The target is a DUF6922 domain-containing protein from Chloroflexota.

Target sequence: MRDEASDAEIPISTCWLFPEYNFDLMTAEEFFPVIVERILNRGSWAEIRWLLNRYERERIAAWVQRHGYRRLDKRALHYWCWMLGIQAVHKPPWEIESQAIQ

Starting minibinder sequence: SEEEEALAGLSPEERREYRRIARVFRAIFYSMTDAQLDNPRARRIFIRLGQLIIGNFTAEDLREARRLLREFNALAQ

In silico complex, binder last:
């Protein structure tokens, strides 16, 4: 399917979120972690709707649970924990580097 | 096209109002204080509004979204 499918794999409106990548070469499956991070933090609601329809809710929730503390803005983290039913998120060890040295 | 399908039941004016509400909702959320983020009533409002915004959005949902924003503004003031 050639029509809008190539533009619809990752919404063209999101290209601004990925300045360090060649957007034309990105795929939704291979770039899941960065796509989720950028859209949950700064995506428009249309882009968020796409995200939630493109990936399983459980996969997004697992990413937020593991990486959200470090990767999402505090406000985005609270919102997505509310929306996805997440009770607690992991604090990555690198967030407490001084404790790890001790 | 996901948005076009979700908004299919709205007039052009109602679609513009949806987009305005969705943008305002995001802006308000970024401005919430820590106390508001921990407030169960604010949580309920924003969960419900988020559900409306990302679903199939009807004219009745538009009225509810406006009411929810008024409710939040009263809570925040």
């Amino acid at each position: 399917m050639r029509d809008e499918a190539s533009d619809a794999e990752i919404p063209i409106s999101t290209c601004w979120l990925f300045p360090e990548y060649n957007f034309d070469l990105m795929t939704a499956e291979e770039f899941f972690p960065v796509i989720v991070e950028r859209i949950l933090n700064r995506g428009s609601w249309a882009e968020i709707r796409w995200l939630l329809n493109r990936y399983e809710r459980e996969r997004i929730a697992a990413w937020v649970q593991r990486h959200g503390y470090r990767r999402l803005d505090k406000r985005a983290l609270h919102y997505w924990c509310w929306m996805l039913g997440i009770q607690a998120v992991h604090k990555p060890p690198w967030e407490i580097e001084s404790q790890a040295i001790q | 096209s996901e948005e076009e399908e979700a908004l299919a039941g709205l007039s052009p004016e109602e679609r513009r109002e949806y987009r305005r509400i969705a943008r305002v909702f995001r802006a308000i959320f970024y401005s919430m204080t820590d106390a508001q983020l921990d407030n169960p009533r604010a949580r309920r409002i924003f969960i419900r509004l988020g559900q409306l915004i990302i679903g199939n959005f009807t004219a009745e949902d538009l009225r509810e979204a406006r009411r929810l924003l008024r409710e939040f503004n009263a809570l925040a003031q």

Everything said here about structures and binding comes from computational predictions, not measurements.

The first variant, R26K+Y30F, changed the binder's second helix. Arg26 had hydrogen-bonded to the target's Gly43 backbone and rested on its Trp45, while Tyr30 bonded to the target's Asn41 backbone and lay against its Arg75. Once both mutations were made, the predicted interaction was about the same, so the starting design stayed. Lys26 kept arginine's contacts, and Phe30 lost the hydrogen bond but still met Arg75, suggesting that the tyrosine hydroxyl was dispensable here.

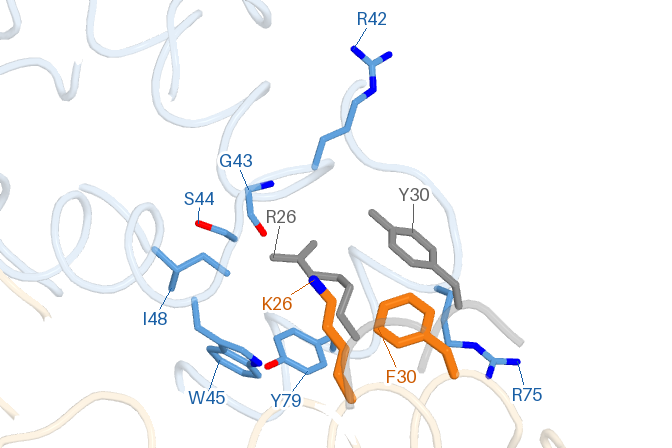
R26K+Y30F near the target's Gly43, Trp45 and Arg75, with old side chains in gray, new ones in orange and target residues in blue. These views use one predicted model apiece and draw its polar contacts as dashes; the text counts only contacts that most of the models share.

A22S added a hydroxyl to a second-helix alanine that sat against the target's Trp45 and hydrogen-bonded to it through its own backbone. What this did to predicted binding was leave it much as it was, and it was not kept. Serine only grazed Trp45, so a snug fit at this spot may not be essential.

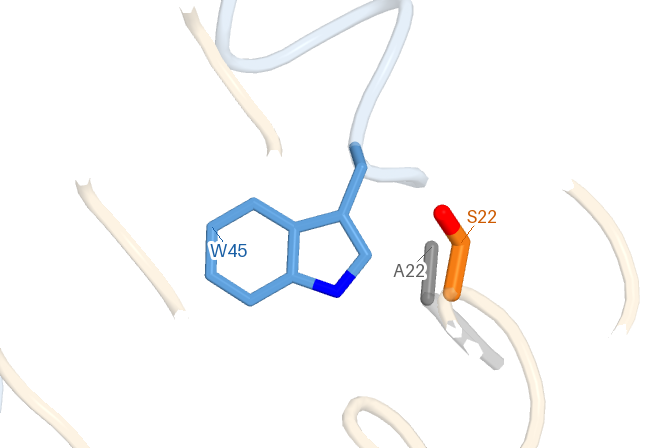
A22S beside the target's Trp45.

R43K replaced an arginine in the binder's fourth helix that leaned on the target's Trp82. The mutation was expected to strengthen the complex, making this the best design so far. Lysine kept that contact, while the binder's Leu37 also reached Trp82 and its Glu3 met the target's Ala46. Perhaps the slimmer side chain, with the same charge, let its neighbors settle closer.

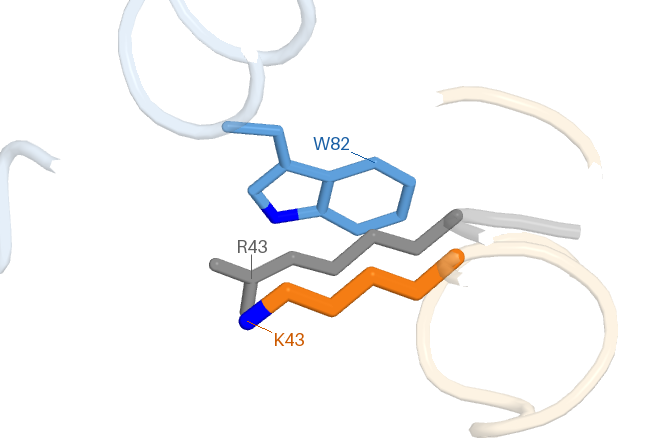
R43K beside the target's Trp82.

With Lys43 carried forward, E2P changed a first-helix glutamate that only brushed the target's Arg49, Trp50 and Asn53. Predicted affinity was retained, and the mutation was not adopted. Proline rested against Arg49, and the binder's Phe29 gained contact with the target's Trp82. Proline is often tolerated at the start of a helix, which may explain why it cost little.

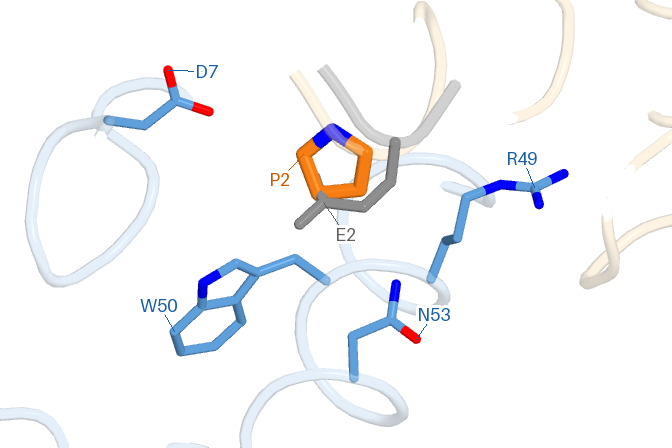
E2P with the target's Arg49, Trp50 and Asn53.

F29L removed a second-helix ring that touched the target's Arg75, His78 and Tyr79. Once it was made, the modelled interaction was preserved, with no change to the best design so far. Leucine reached only Tyr79, but contacts formed elsewhere, including a hydrogen bond from the binder's Tyr30 to the target's Asn41 backbone, and these may have compensated.

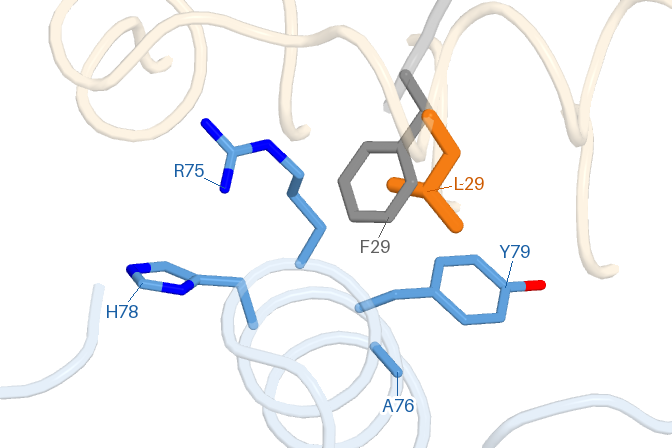
F29L among the target's Arg75, His78 and Tyr79.

A6S+F29L paired the same swap with a change to the first helix, where Ala6 lay against the target's Arg49. The pair left computed binding about where it was and was set aside. Ser6 hardly reached Arg49, the binder's Gly55 lost its backbone bond to that residue, and Leu29 again met only the target's Tyr79. The interface seemed able to absorb these losses.

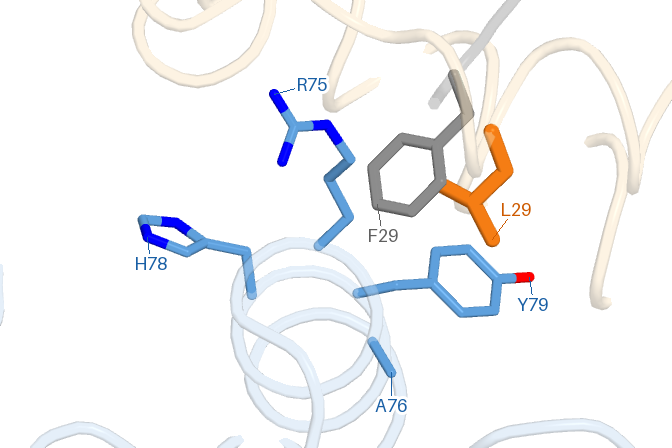
F29L from A6S+F29L, with the target's Arg75, His78 and Tyr79.

F25R put a charged side chain in place of a second-helix phenylalanine nestled against the target's Trp45 and Tyr79. It was expected to weaken the complex greatly, so Phe25 stayed. No reliable binding arrangement emerged from which to read new contacts. A likely reason is the cost of burying a charge where a nonpolar ring had met two aromatic residues.

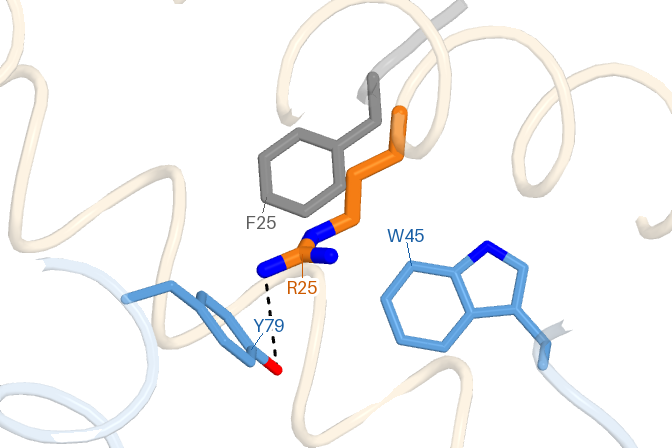
F25R with the target's Trp45 and Tyr79.

R26Y+D38F altered two binder helices. Arg26 had contacted the target's Gly43 backbone and Trp45, whereas Asp38, in the third helix, had no consistent partner. Predicted affinity improved, and both mutations entered the best design so far. Tyr26 hydrogen-bonded to the target's Arg42 backbone and lay along its Gly43, Ser44 and Trp45, while Phe38 met the target's His78 and Trp82. Added aromatic packing plausibly helped, though this variant alone could not divide the credit.

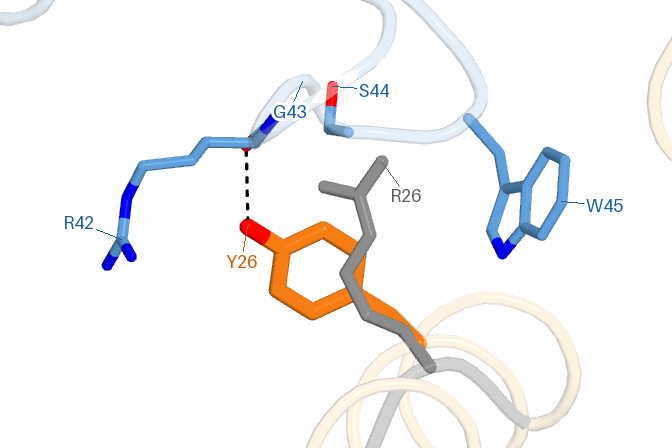
R26Y with the target's Arg42, Gly43, Ser44 and Trp45, the old binder overlaid on the new pose.

E3Q+Y30E removed a negative charge from the first helix and added one to the second. Glu3 had skimmed the target's Ala46 and Arg49, and Tyr30 had hydrogen-bonded to the target's backbone at Asn41 and Arg42. Once both were changed, the predicted interaction was severely undermined, and the pair was dropped. The binder could not be placed with confidence. A charged glutamate cannot replace tyrosine's ring or donate its hydrogen bond, but E3Q may also have contributed.

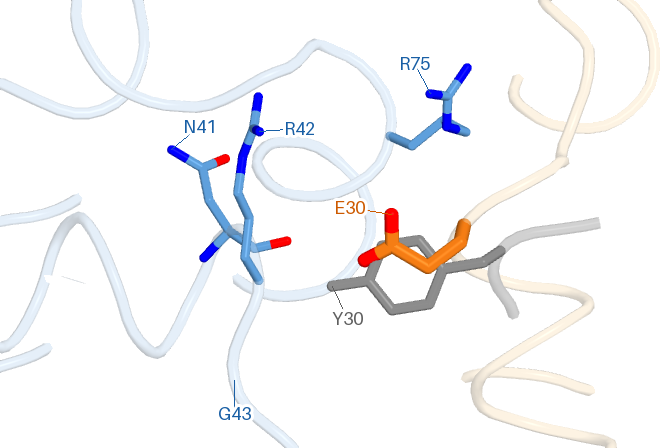
Y30E near the target's Asn41, Arg42 and Arg75.

F46Y added a hydroxyl to a fourth-helix phenylalanine that touched the target's Tyr79 and bonded to it through its own backbone. What this did to predicted binding was weaken it sharply, and it was rejected. Tyr46 still touched Tyr79, but the hydrogen bond was gone. The longer, rigid side chain may have nudged the helix out of position.

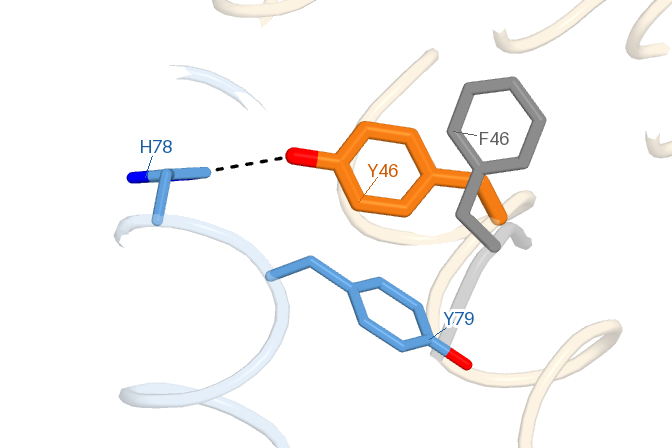
F46Y beside the target's His78 and Tyr79.

M32E+I47F changed a loop methionine whose backbone bonded to the target's Arg75, and a fourth-helix isoleucine seated on the target's Trp82 and Met83. The pair was expected to make the complex far weaker and was discarded. With no dependable pose, the cause stayed unclear. Phenylalanine might have crowded the site, or glutamate might have unsettled the loop.

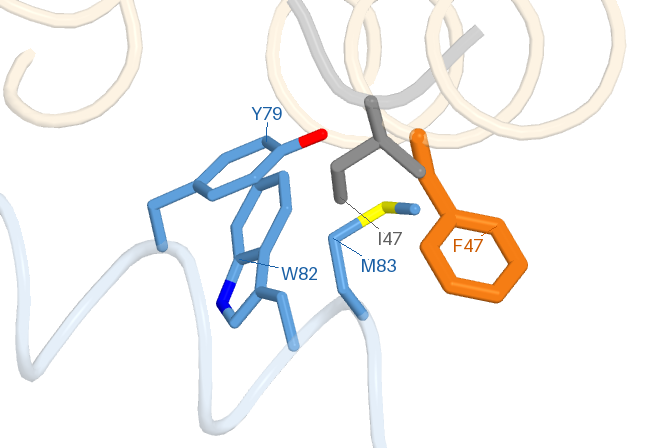
I47F with the target's Tyr79, Trp82 and Met83.

F38A cut away the third-helix ring that lay on the target's His78 and Trp82. Predicted affinity fell far below that of the best design so far, so Phe38 remained. No convincing bound structure was found. Because this mutation came alone, it suggests that the ring had become an anchor and supports a role for D38F in the earlier gain.

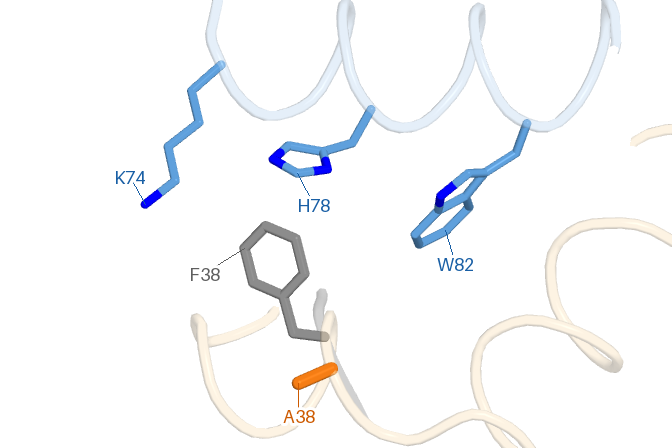
F38A near the target's Lys74, His78 and Trp82.

I47L+I54Y replaced two fourth-helix isoleucines. Ile47 sat on the target's Trp82 and Met83, while Ile54 touched the target's Trp45 and used its backbone to bond to the target's Arg49. Once these mutations were made, the modelled interaction was badly undermined, and neither was kept. The binder's placement became uncertain. Tyrosine may have been too bulky or polar at position 54, although an effect of Leu47 could not be excluded.

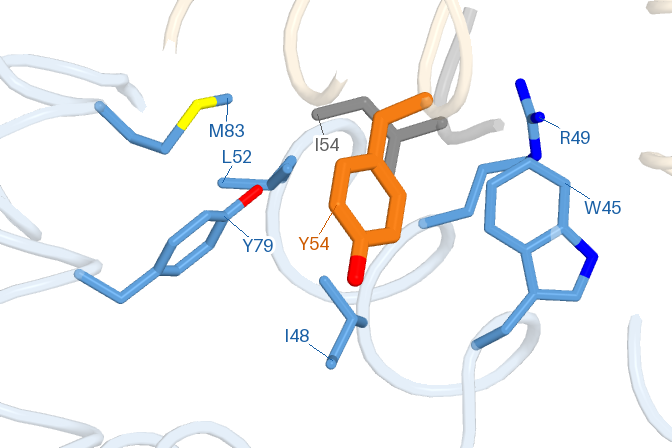
I54Y among the target's Trp45, Ile48, Arg49 and Leu52.

E3Y+A6W put two aromatic residues on the first helix, where Glu3 had faint contact with the target's Ala46 and Arg49 and Ala6 rested on that arginine. Their effect on computed binding was to weaken it greatly, and they went no further. There was no trustworthy pose to inspect, but the rings may have needed more room than this edge offered.

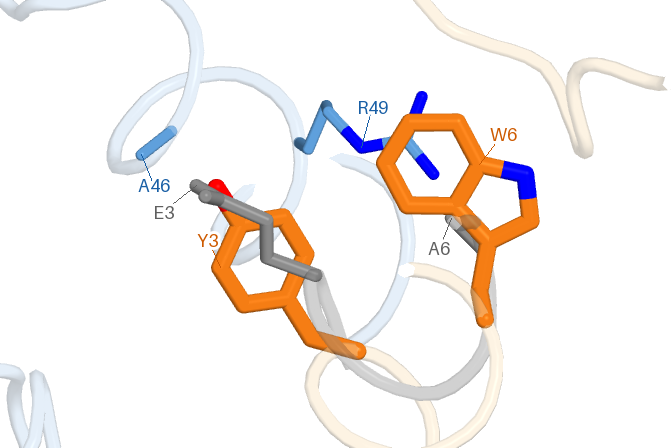
E3Y+A6W beside the target's Ala46 and Arg49.

I54L moved a side-chain branch in the fourth-helix residue that contacted the target's Trp45 and Arg49. It was expected to strengthen the complex, and the variant became the best design so far. Leucine kept the Trp45 contact and the backbone bond to Arg49, and also pressed against the target's Ile48 and Arg49. Its shape apparently suited this patch well enough to outweigh losses elsewhere, including the binder's Ala6 contact with Arg49.

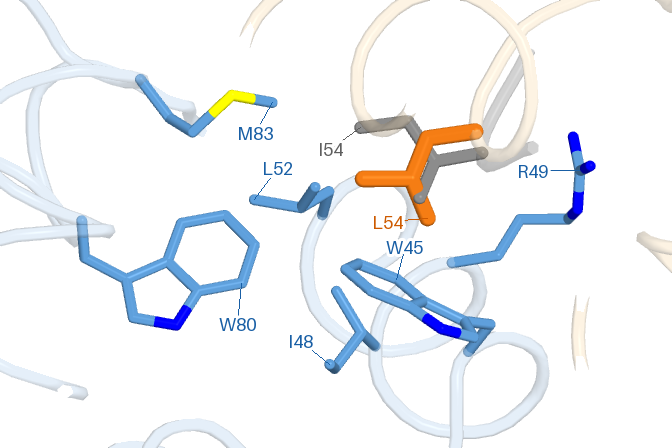
I54L among the target's Trp45, Ile48, Arg49 and Met83.

A22S was tried again with Leu54 in place, the binder's Ala22 now only brushing the target's Trp45. Predicted affinity was retained, and alanine stayed. Serine sat more closely against Trp45, while the binder's Lys43 lost its contacts with the target's Gln102. Either small residue seemed acceptable at position 22.

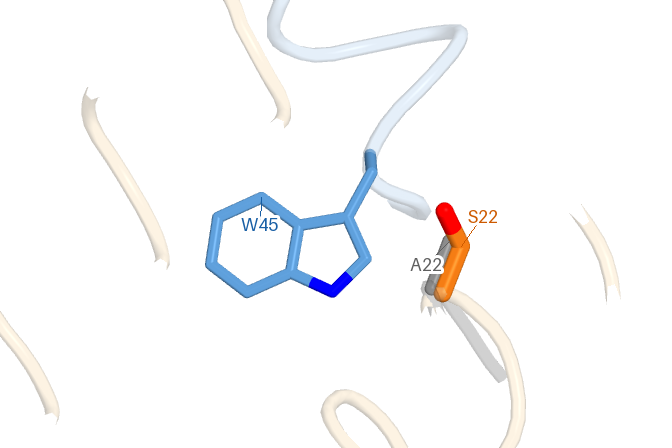
A22S next to the target's Trp45.

Y30N shortened the second-helix tyrosine that bonded to the target's Asn41 backbone and lay against its Arg42. Once it was made, the predicted interaction was weakened, so Tyr30 was kept. Asparagine made only glancing contact with the target's Arg75, and the binder's Tyr26 slipped off the target's Ser44. Given the earlier tolerance of phenylalanine, the ring's bulk probably mattered more than its hydroxyl.

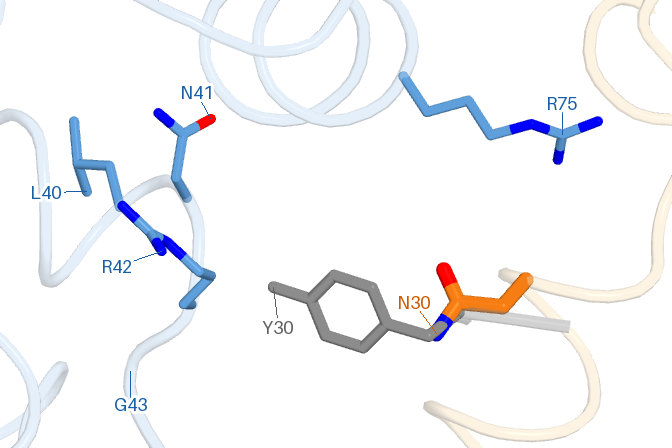
Y30N near the target's Asn41, Arg42 and Arg75.

Y26R+F46Q restored arginine in the second helix and put glutamine in the fourth. Tyr26 had contacted the target's Arg42 backbone, Ser44 and Trp45, and Phe46 the target's Tyr79. What the pair did to predicted binding was strengthen it, giving a new best design so far. Arg26 hydrogen-bonded to the target's backbone at Arg42 and Gly43. Gln46 kept both the packing and the backbone bond with Tyr79 and reached the target's Trp82, while the binder's Asp34 gained a salt bridge to the target's Arg75. Flexible glutamine may fit where rigid tyrosine did not, but neither mutation was tested alone.

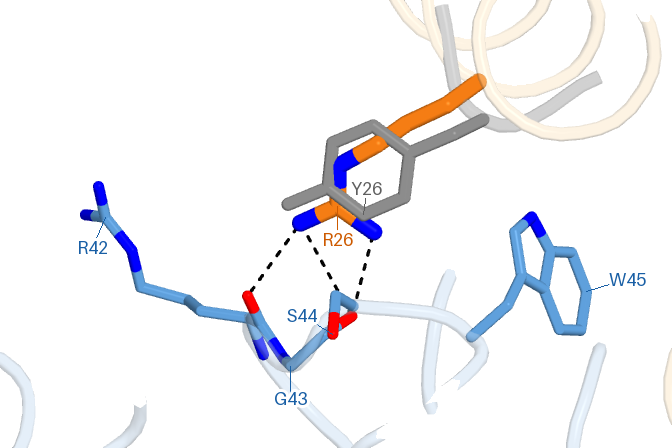
Y26R with the target's Arg42, Gly43, Ser44 and Trp45.

E2P+S31R changed the first-helix glutamate, now against the target's Arg49 and Asn53, and a second-helix serine with no lasting target contact. The pair was expected to leave the complex about as stable and was not adopted. Proline touched the same residues and Arg31 found no regular partner, which likely explains the similar result.

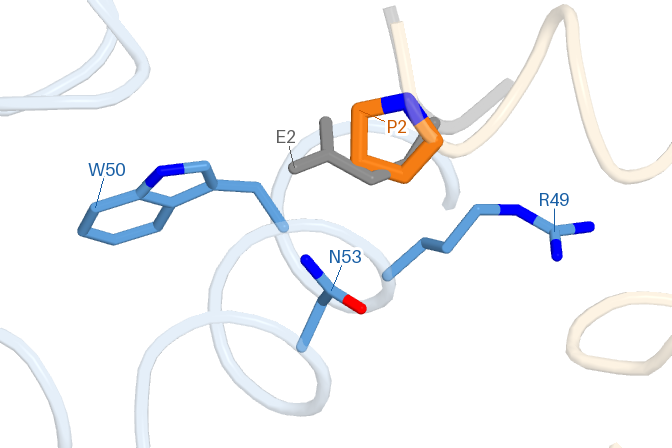
E2P beside the target's Arg49, Trp50 and Asn53.

The best design overall carried D38F+R43K+F46Q+I54L, with position 26 back at its original arginine. Its predicted binding was far better than that of the starting design, and its interface was modelled with confidence.

Final sequence: SEEEEALAGLSPEERREYRRIARVFRAIFYSMTDAQLFNPRAKRIQIRLGQLILGNFTAEDLREARRLLREFNALAQ

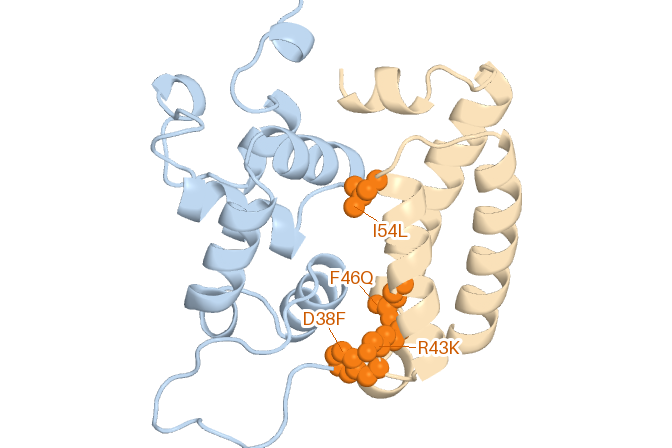
The whole final complex, with the target in pale blue, the binder in pale orange and side chains that differ from the start as orange spheres.

The predictions favor a binder that covers two aromatic patches on this target. Around the target's Trp45 and Ile48, they favor nonpolar side chains of matching shape: phenylalanine at binder position 25 and leucine at 54. Around the target's His78, Tyr79, Trp82 and Met83, they favor an aromatic ring at binder position 38 and lysine over arginine at 43, alongside the original Ile47. Binder position 46 appears to need a residue that preserves its backbone bond to Tyr79, as phenylalanine and glutamine did.

Polar contacts frame these patches in the model. The binder's Arg26 bonds to the target's backbone, its Asp34 pairs with the target's Lys74 and Arg75, and its Tyr18 and backbone at positions 53 to 55 hold the target's Arg49. An aromatic residue is favored at binder position 30, although the final contacts do not explain why. Positions 2, 22, 29 and 31 tolerated the substitutions tried.

The predictions argue against arginine at binder position 25, tyrosine at 46, and removing the ring at 30 or 38. They also suggest caution with large aromatics at 3, 6, 47 and 54 and glutamate at 30 or 32, though those were seen only in paired mutations.